Editing a helical minibinder against a nucleotidyltransferase family protein

The target is a nucleotidyltransferase family protein from Planctomycetia.

Target sequence: MISTRQVYRMLGNETLWDLAHDCHAALQQTEIPYAVAGDVAVCLHGYRRNTVDLDLLVRAVDQAQIKTAFESQGFTWAAEQQEFRSADGIPVHFLFAGERSGPGAEARFPDPAEQKNLTIVDGLQTLSLARLIETKLASGEGNMRRTHKDFADVVELIAIHGLRSEYARHLHKSIRKTFRELVKTVR

Starting binder sequence: MSKEEKRKKKKKILLKIFLRVFKKQLKRKFGDKSYSDFSDEEREELLEDKKSFLKSFLSFIDRIDQ

Computed backbone of the complex, before any changes:
């Protein structure tokens, strides 16, 4: 049986998965709370799609410690892009707990120090399914250029996990109507 | 309900969602300003937003039809 990691290798995401684990090791070694977010988190929850960067949700108060930990592991800071880059040049983008999940969003990125916001998949800490769906919907509602991608991710997650309309009770109230409407488009 | 009727219903739901989202984004950007009061620059920006909305919606519909 082919492992989940081997499937991602076949899809050309091997270097990105190795990077995610390198980031995990660096952050765990220094006990910095984090969660894999964005498109890699969508992959971790079962919807496998290509992506070119890694998004990590962290606390703003930990930024200096994160920079030290990453630089000691050979990451470089790309000041023009405001992101870290791996030795292989893969961007690592940070999202900060408490910031709005999208332009004008009422929903905010969760605190990765709270275990209820996290799950462990394939050895990586990532957003719980509810928090991931919530952030994707808030992002897609805030930026029309992203709506089709973010909503499509949510539609696929609904299908993969067999979610029904009542799952909306686990989500921020501001996006519950959109979630329930998207559930109606699955099946 | 036939497969074609289900697909049409899904597309109607999706259009409703996308229109609500688009209206929210336009209101955030332009407020309650009427089109007749837009500058030439604002009118160009609105045209680009309409194109972006249409592209986004059609891209989503294509994914559902696959």
């Amino acid at each position: 049986m082919i492992s989940t990691r081997q499937v991602y290798r076949m899809l050309g995401n091997e270097t990105l998965w190795d990077l995610a684990h390198d980031c995990h090791a660096a952050l765990q070694q220094t006990e910095i709370p984090y969660a894999v977010a964005g498109d890699v988190a969508v992959c971790l929850h079962g919807y496998r799609r290509n992506t070119v960067d890694l998004d990590l949700l962290v606390r703003a108060v930990d930024q200096a410690q994160i920079k030290t930990a990453f630089e000691s592991q050979g990451f470089t800071w790309a000041a023009e892009q405001q992101e870290f880059r791996s030795a292989d040049g893969i961007p690592v983008h940070f999202l900060f707990a408490g910031e709005r999940s999208g332009p004008g969003a009422e929903a905010r990125f969760p605190d990765p120090a709270e275990q209820k916001n996290l799950t462990i998949v394939d050895g990586l800490q990532t957003l719980s399914l509810a928090r991931l769906i919530e952030t994707k919907l808030a992002s897609g509602e805030g930026n029309m250029r992203r709506t089709h991608k973010d909503f499509a991710d949510v539609v696929e997650l609904i299908a993969i996990h067999g979610l029904r309309s009542e799952y909306a009770r686990h989500l921020h109230k501001s996006i519950r109507k959109t979630f329930r409407e998207l559930v109606k488009t699955v099946r | 309900m036939s497969k074609e009727e289900k697909r049409k219903k899904k597309k109607k739901i999706l259009l409703k969602i996308f229109l609500r989202v688009f209206k929210k984004q336009l209101k955030r950007k332009f407020g309650d300003k009427s089109y007749s009061d837009f500058s030439d620059e604002e009118r160009e920006e609105l045209l680009e937003d309409k194109k972006s909305f249409l592209k986004s919606f059609l891209s989503f519909i294509d994914r559902i039809d696959q």

Every structure and binding outcome here comes from computational prediction rather than measurement.

Q: With the starting binder as the template, what do V21Y and R28W in helix 1 and S59Q in helix 2 do?

A: Predicted affinity decreases. Binder Tyr21 reaches the backbone of target Leu137 but leaves Met144, and binder Trp28 loses arginine's hydrogen bond to the target's Gly142 backbone. These losses may outweigh a new hydrogen bond from binder Gln59 to target His148. The template stays.

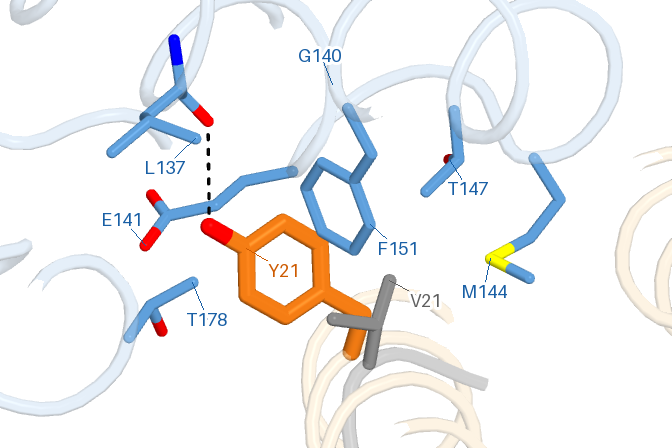
V21Y is shown with the old side chain gray, the new one orange and target residues blue, including Leu137, Glu141, Met144 and Phe151. Here and below, any dashes link polar atoms that lie close in one sampled model; the text follows the consensus of the predictions, so the two can differ.

Q: How does a mutant with I13V in helix 1 and I64M in helix 2 compare?

A: It ranks lower and is dropped. Binder Ile13 rests against target Glu181, Lys184 and Thr185, whereas the shorter valine reaches only Thr185. Binder position 64 has no lasting target contact either way, so the lost reach is the likelier cause.

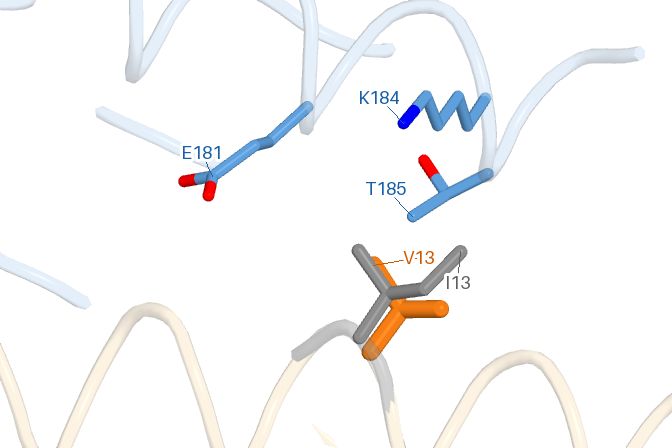
I13V is shown beside target Glu181, Lys184 and Thr185.

Q: What follows from K9Y in helix 1 and S52D in helix 2?

A: Predicted affinity increases, and this mutant becomes the template. Binder Ser52 only brushes the target, but Asp52 lies against target Arg145 and forms a salt bridge with it. Binder Tyr9 merely grazes target Lys184, which points to the new charge pair, though neither edit is tested alone.

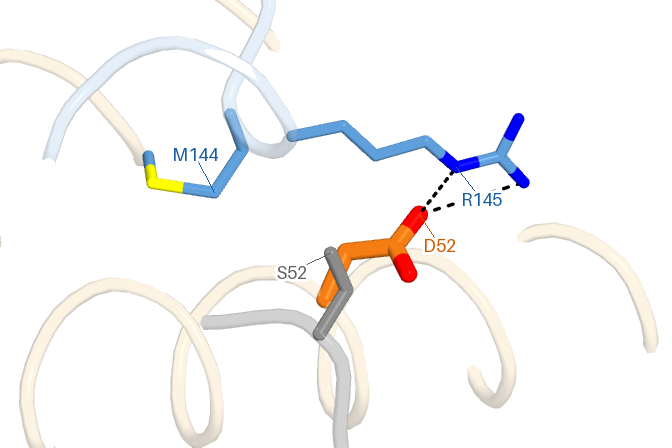
S52D is shown with target Met144 and Arg145.

Q: What happens when helix 1 takes I17H, F18V and F22W?

A: The mutant ranks far lower and is discarded. Binder His17 hydrogen-bonds to target Glu181 but loses Leu182, binder Val18 loses target Phe151, and binder Trp22 stays on target Met144. The whole binder shifts, perhaps because a polar ring and a small side chain cover this hydrophobic patch poorly.

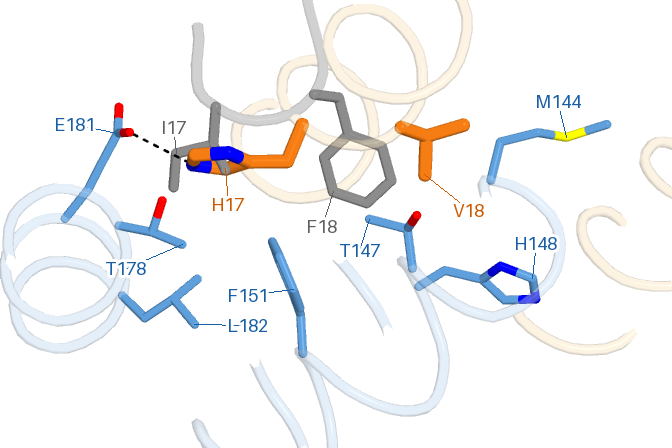
I17H and F18V appear among target residues including Thr147, Phe151, Glu181 and Leu182.

Q: How do S2T, near the binder's N terminus, and D49T in helix 2 fare?

A: The pair is predicted to be tolerated, with no clear gain, and is not kept. Neither position engages the target steadily before or after. Binder Phe22 and Gln25 lose some contact with target Met144, at no evident cost.

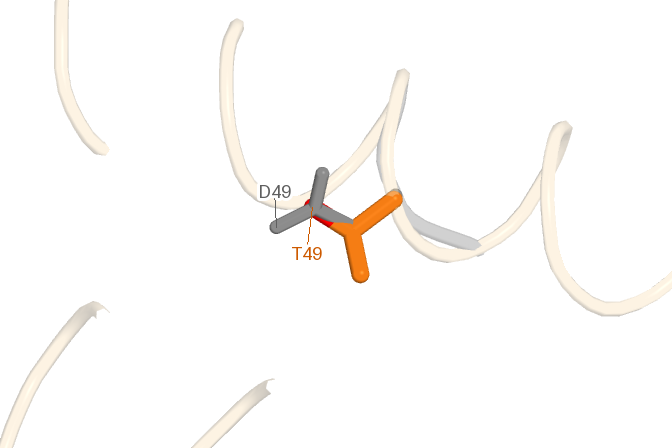
D49T is shown with no target residue close enough to draw.

Q: What is the effect of I17L in helix 1 with F60Y in helix 2?

A: The pair is predicted to be advantageous, and both edits enter the template. Binder Leu17 keeps target Phe151, Glu181 and Leu182 and adds Thr178, while binder Tyr60 preserves the ring's contacts with target His148, Phe151 and Ala152. Leucine's different branching may fit better, although the tyrosine could also contribute.

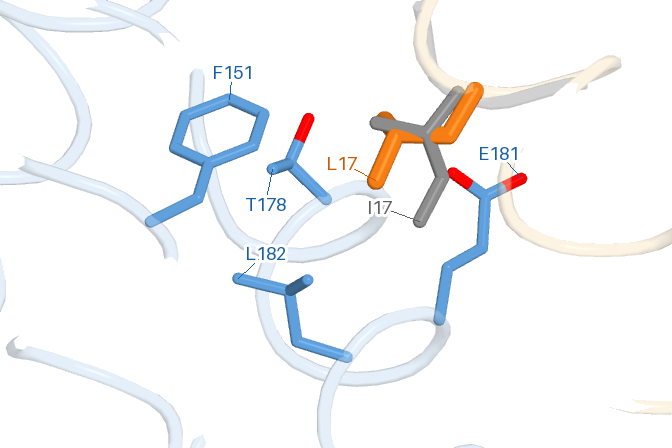
I17L is shown with target Phe151, Thr178, Glu181 and Leu182.

Q: Where does a mutant with S56Q and R63I, both in helix 2, rank?

A: It ranks lower, so the template stands. Binder Gln56 still hydrogen-bonds to the target backbone at Met144 and His148. Binder Ile63, however, gives up arginine's contact with target Ala152 and its salt bridge to Glu156, a plausible source of the decline.

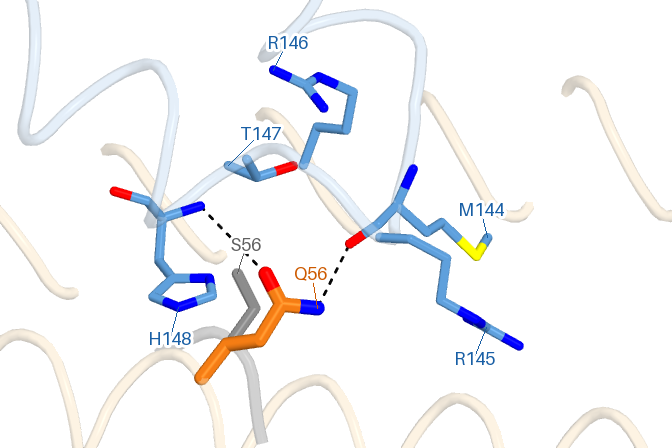
S56Q is shown beside the target stretch from Met144 to His148.

Q: What do R20N, F22W and R28N do together in helix 1?

A: Predicted affinity decreases sharply, and none is kept. Binder Arg20 forms a salt bridge with target Glu181 and a hydrogen bond with Thr178, while binder Arg28 bonds to the target backbone at Pro103 and Gly142. The short, neutral asparagines lose all of these, which probably explains the fall. Binder Trp22 still meets target Met144, and its share is unclear.

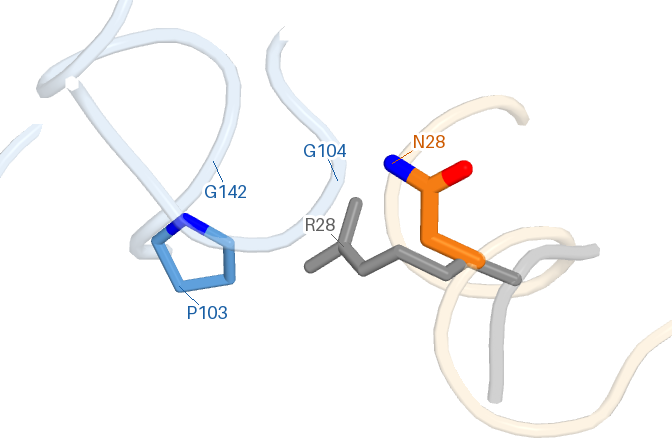
R28N is shown near target Pro103, Gly104 and Gly142.

Q: What comes of Q25N in helix 1 with D49T and S59I in helix 2?

A: This mutant ranks higher and becomes the template. Binder Asn25 keeps the hydrogen bond to the backbone of target Glu141 but touches less than glutamine does. Binder Thr49 now meets target Met144, and binder Ile59 offers target His148 a larger nonpolar surface. That packing may help, but D49T brings no gain in its earlier pairing, and no single edit can be credited.

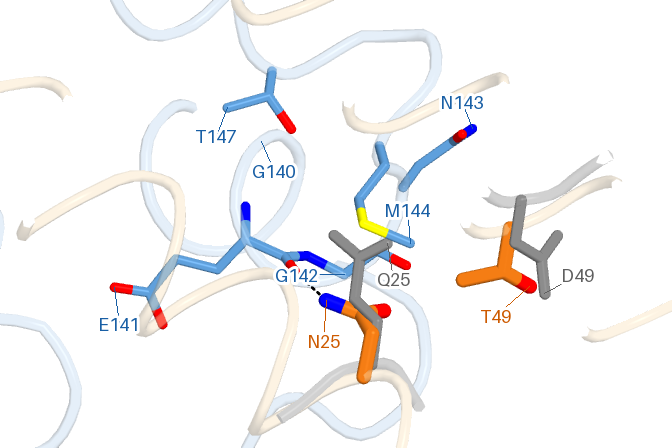
Q25N and D49T appear with target residues including Glu141, Gly142, Asn143 and Met144.

Q: How does the design respond to D37E in the connecting loop and L54K in helix 2?

A: Predicted affinity is about unchanged, and the template stays. Neither position holds a stable contact with the target, which may be why even replacing a hydrophobic side chain with a charged one matters little.

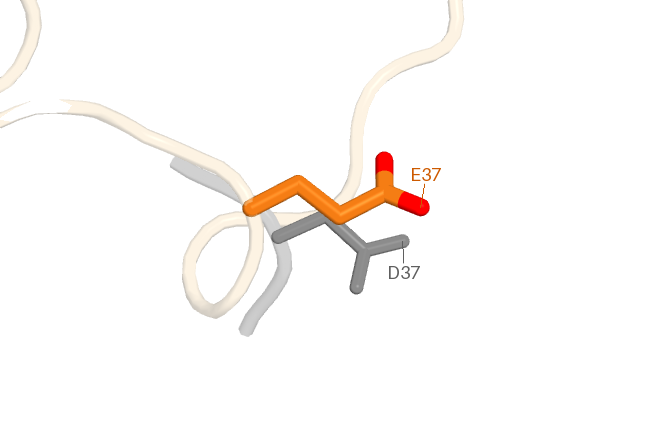
D37E is shown without target residues, as none lies near enough.

Q: What about F18Y and V21L in helix 1?

A: They are predicted to be tolerated, ranking about level, and are not adopted. Binder Tyr18 trades target Phe151 for Met144 and a hydrogen bond to the His148 backbone. Binder Leu21 touches target Glu141 and Phe151 just as valine does. Keeping an aromatic and an aliphatic side chain here seems to preserve the fit.

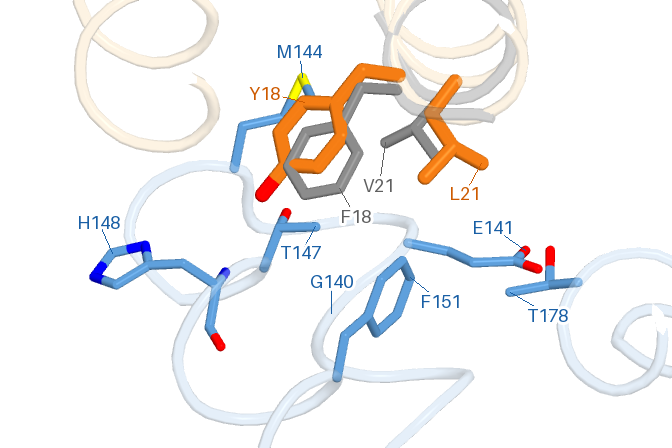
V21L and F18Y appear with target residues including Glu141, Met144, His148 and Phe151.

Q: And if helix 1 takes F18T and R20Y?

A: Predicted affinity decreases, so both are dropped. Binder Thr18 hydrogen-bonds to target His148 but loses the ring's packing against Thr147 and Phe151. Binder Tyr20 only skims the target, without arginine's bonds to Thr178 and Glu181. Either loss could account for the result.

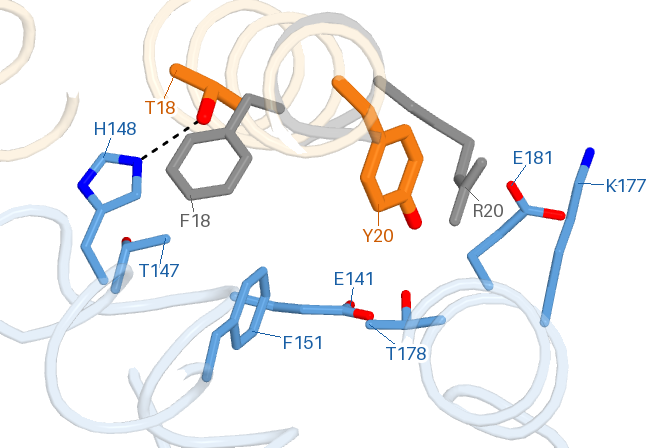
R20Y and F18T appear with target residues including His148, Phe151, Thr178 and Glu181.

Q: How do the neighboring helix 2 edits I59K and Y60L fare?

A: Together they are predicted to be damaging, and the template holds. Binder Lys59 still lies against target His148, but binder Leu60 loses that histidine while retaining target Phe151 and Ala152. An aromatic ring probably spans this surface better, though the added charge may also cost something.

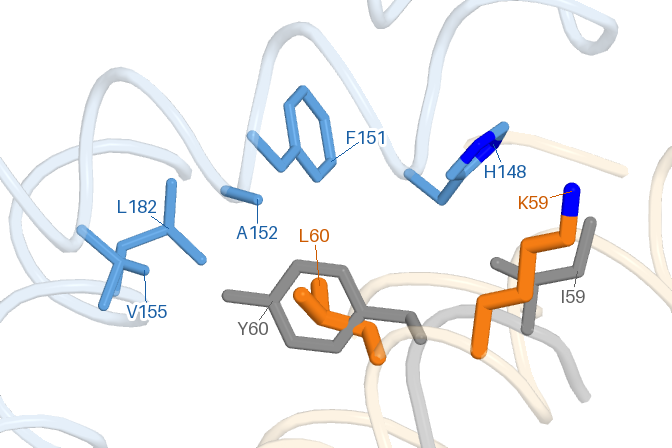
Y60L and I59K are shown with target His148, Phe151, Ala152, Val155 and Leu182.

Q: What results from R20Q and N25R in helix 1?

A: The mutant ranks far lower and is set aside. Binder Gln20 loses the bonds to target Thr178 and Glu181 and scarcely reaches Lys177. Binder Arg25 stays on target Met144 but loses the hydrogen bond to the Glu141 backbone. Net charge is unchanged, suggesting that the placement of polar groups is what matters.

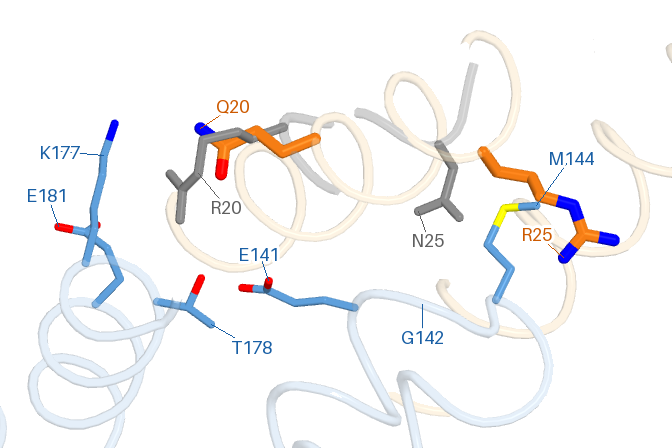
N25R and R20Q appear with target residues including Glu141, Met144, Lys177 and Glu181.

Q: What does pairing N25F in helix 1 with Y60R in helix 2 do?

A: Predicted affinity decreases greatly, and neither edit is kept. The side chain of binder Phe25 touches target Met144 but cannot hydrogen-bond to the Glu141 backbone. Binder Arg60 keeps target His148 and Ala152 but loses Phe151. Removing a polar anchor while putting charge beside a hydrophobic patch is a likely explanation.

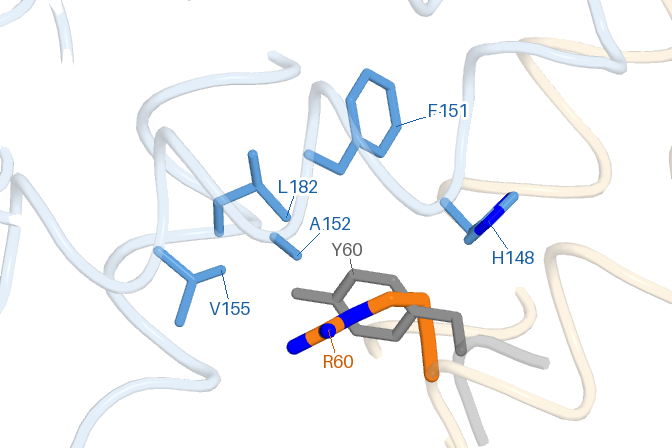
Y60R appears with target residues including His148, Phe151 and Ala152.

Q: How does L17E in helix 1 with R63W in helix 2 compare with the template?

A: The combination is predicted to be damaging and is rejected. Binder Glu17 loses target Phe151, Thr178 and Leu182 and sits near Glu181, where like charges should repel. Binder Trp63 covers target Ala152, Val155 and Glu156 but forfeits the salt bridge. Both edits appear to worsen the charge match.

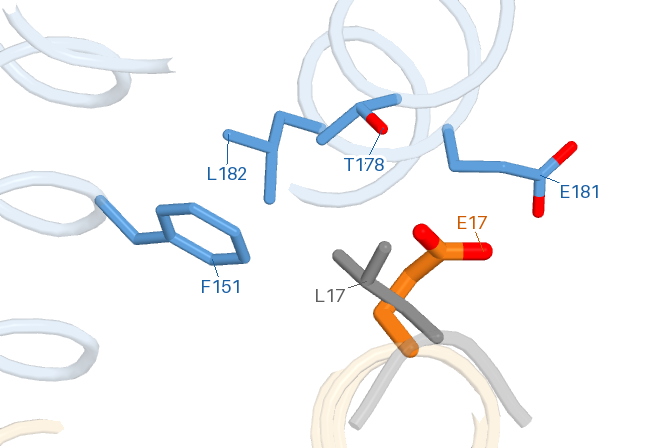
L17E is shown with target Phe151, Thr178, Glu181 and Leu182.

Q: What happens with F30V in helix 1 and Y60L in helix 2?

A: This mutant ranks lower, leaving the template in place. Binder position 30 has no persistent target contact, while binder Leu60 again loses target His148. The repeat strengthens the case for a ring at position 60, although Val30 could affect the binder's own fold.

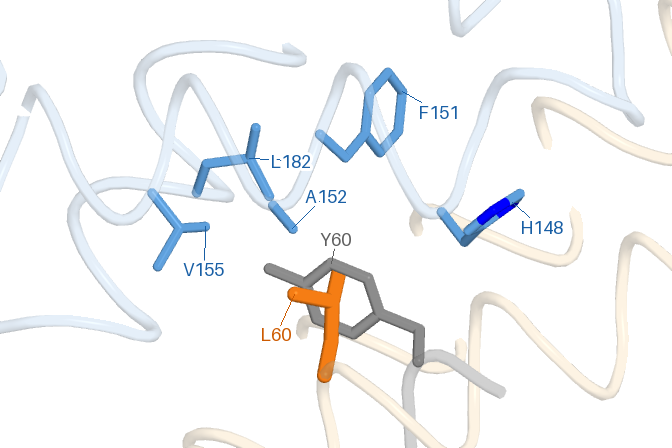
Y60L appears with target residues including His148, Phe151 and Ala152.

Q: What do L14K and R28W do in helix 1?

A: Predicted affinity decreases, and the template is retained. Binder Lys14 still touches target Thr185 but brings charge to a position that was nonpolar. Binder Trp28 lies along target Pro103 and Gly104, again without the hydrogen bond to the Gly142 backbone. That loss may matter, but neither mutant with R28W isolates it.

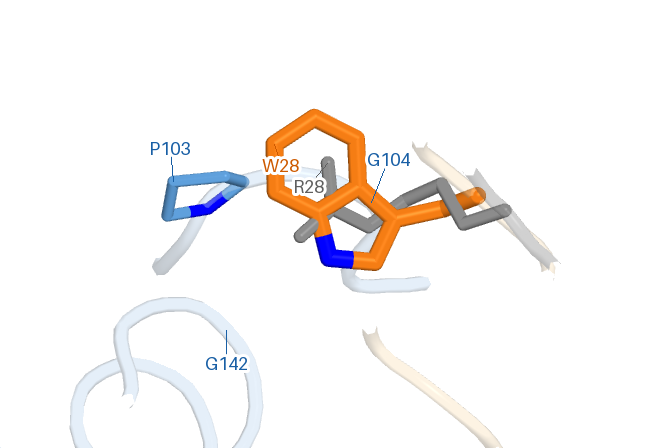
R28W is shown with target Pro103, Gly104 and Gly142.

The best design overall carries K9Y, I17L, Q25N, D49T, S52D, S59I and F60Y. It ranks far higher than the start, and its interface is predicted with confidence.

Final binder sequence: MSKEEKRKYKKKILLKLFLRVFKKNLKRKFGDKSYSDFSDEEREELLETKKDFLKSFLIYIDRIDQ

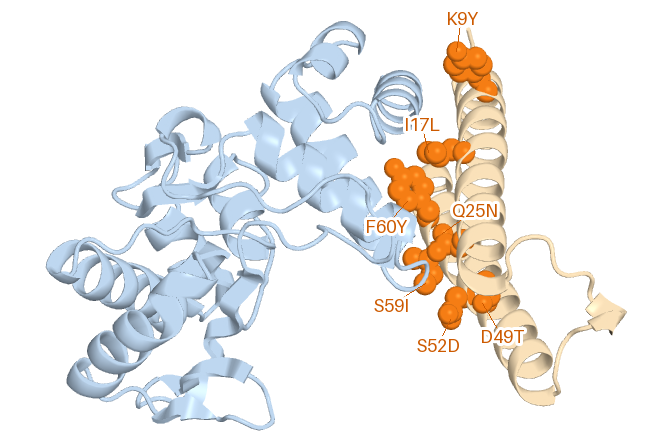
The final complex is shown with the target pale blue, the binder pale orange and side chains that differ from the start as orange spheres.

Because the edits come in groups, the preferences of single positions are inferences. The predictions favor a hydrophobic center around target Phe151: binder leucine at 17, aromatic rings at 18 and 60, and valine or leucine at 21. Nonpolar contacts extend this center, with binder Ile13 and Leu14 on target Thr185, binder Phe22 on target Met144, and binder Ile59 on target His148.

Around it, the predictions favor matched charges, pairing binder Arg20 with target Glu181, binder Asp52 with target Arg145, and binder Arg63 with target Glu156. They also favor hydrogen bonds from binder Asn25, Arg28 and Ser56 to the target backbone between Glu141 and His148. They disfavor polar or charged side chains at binder position 17, smaller ones at 13 and 18, loss of the ring at 60, bulky replacements at 25 that forfeit its hydrogen bond, and removal of the arginines at 20, 28 and 63.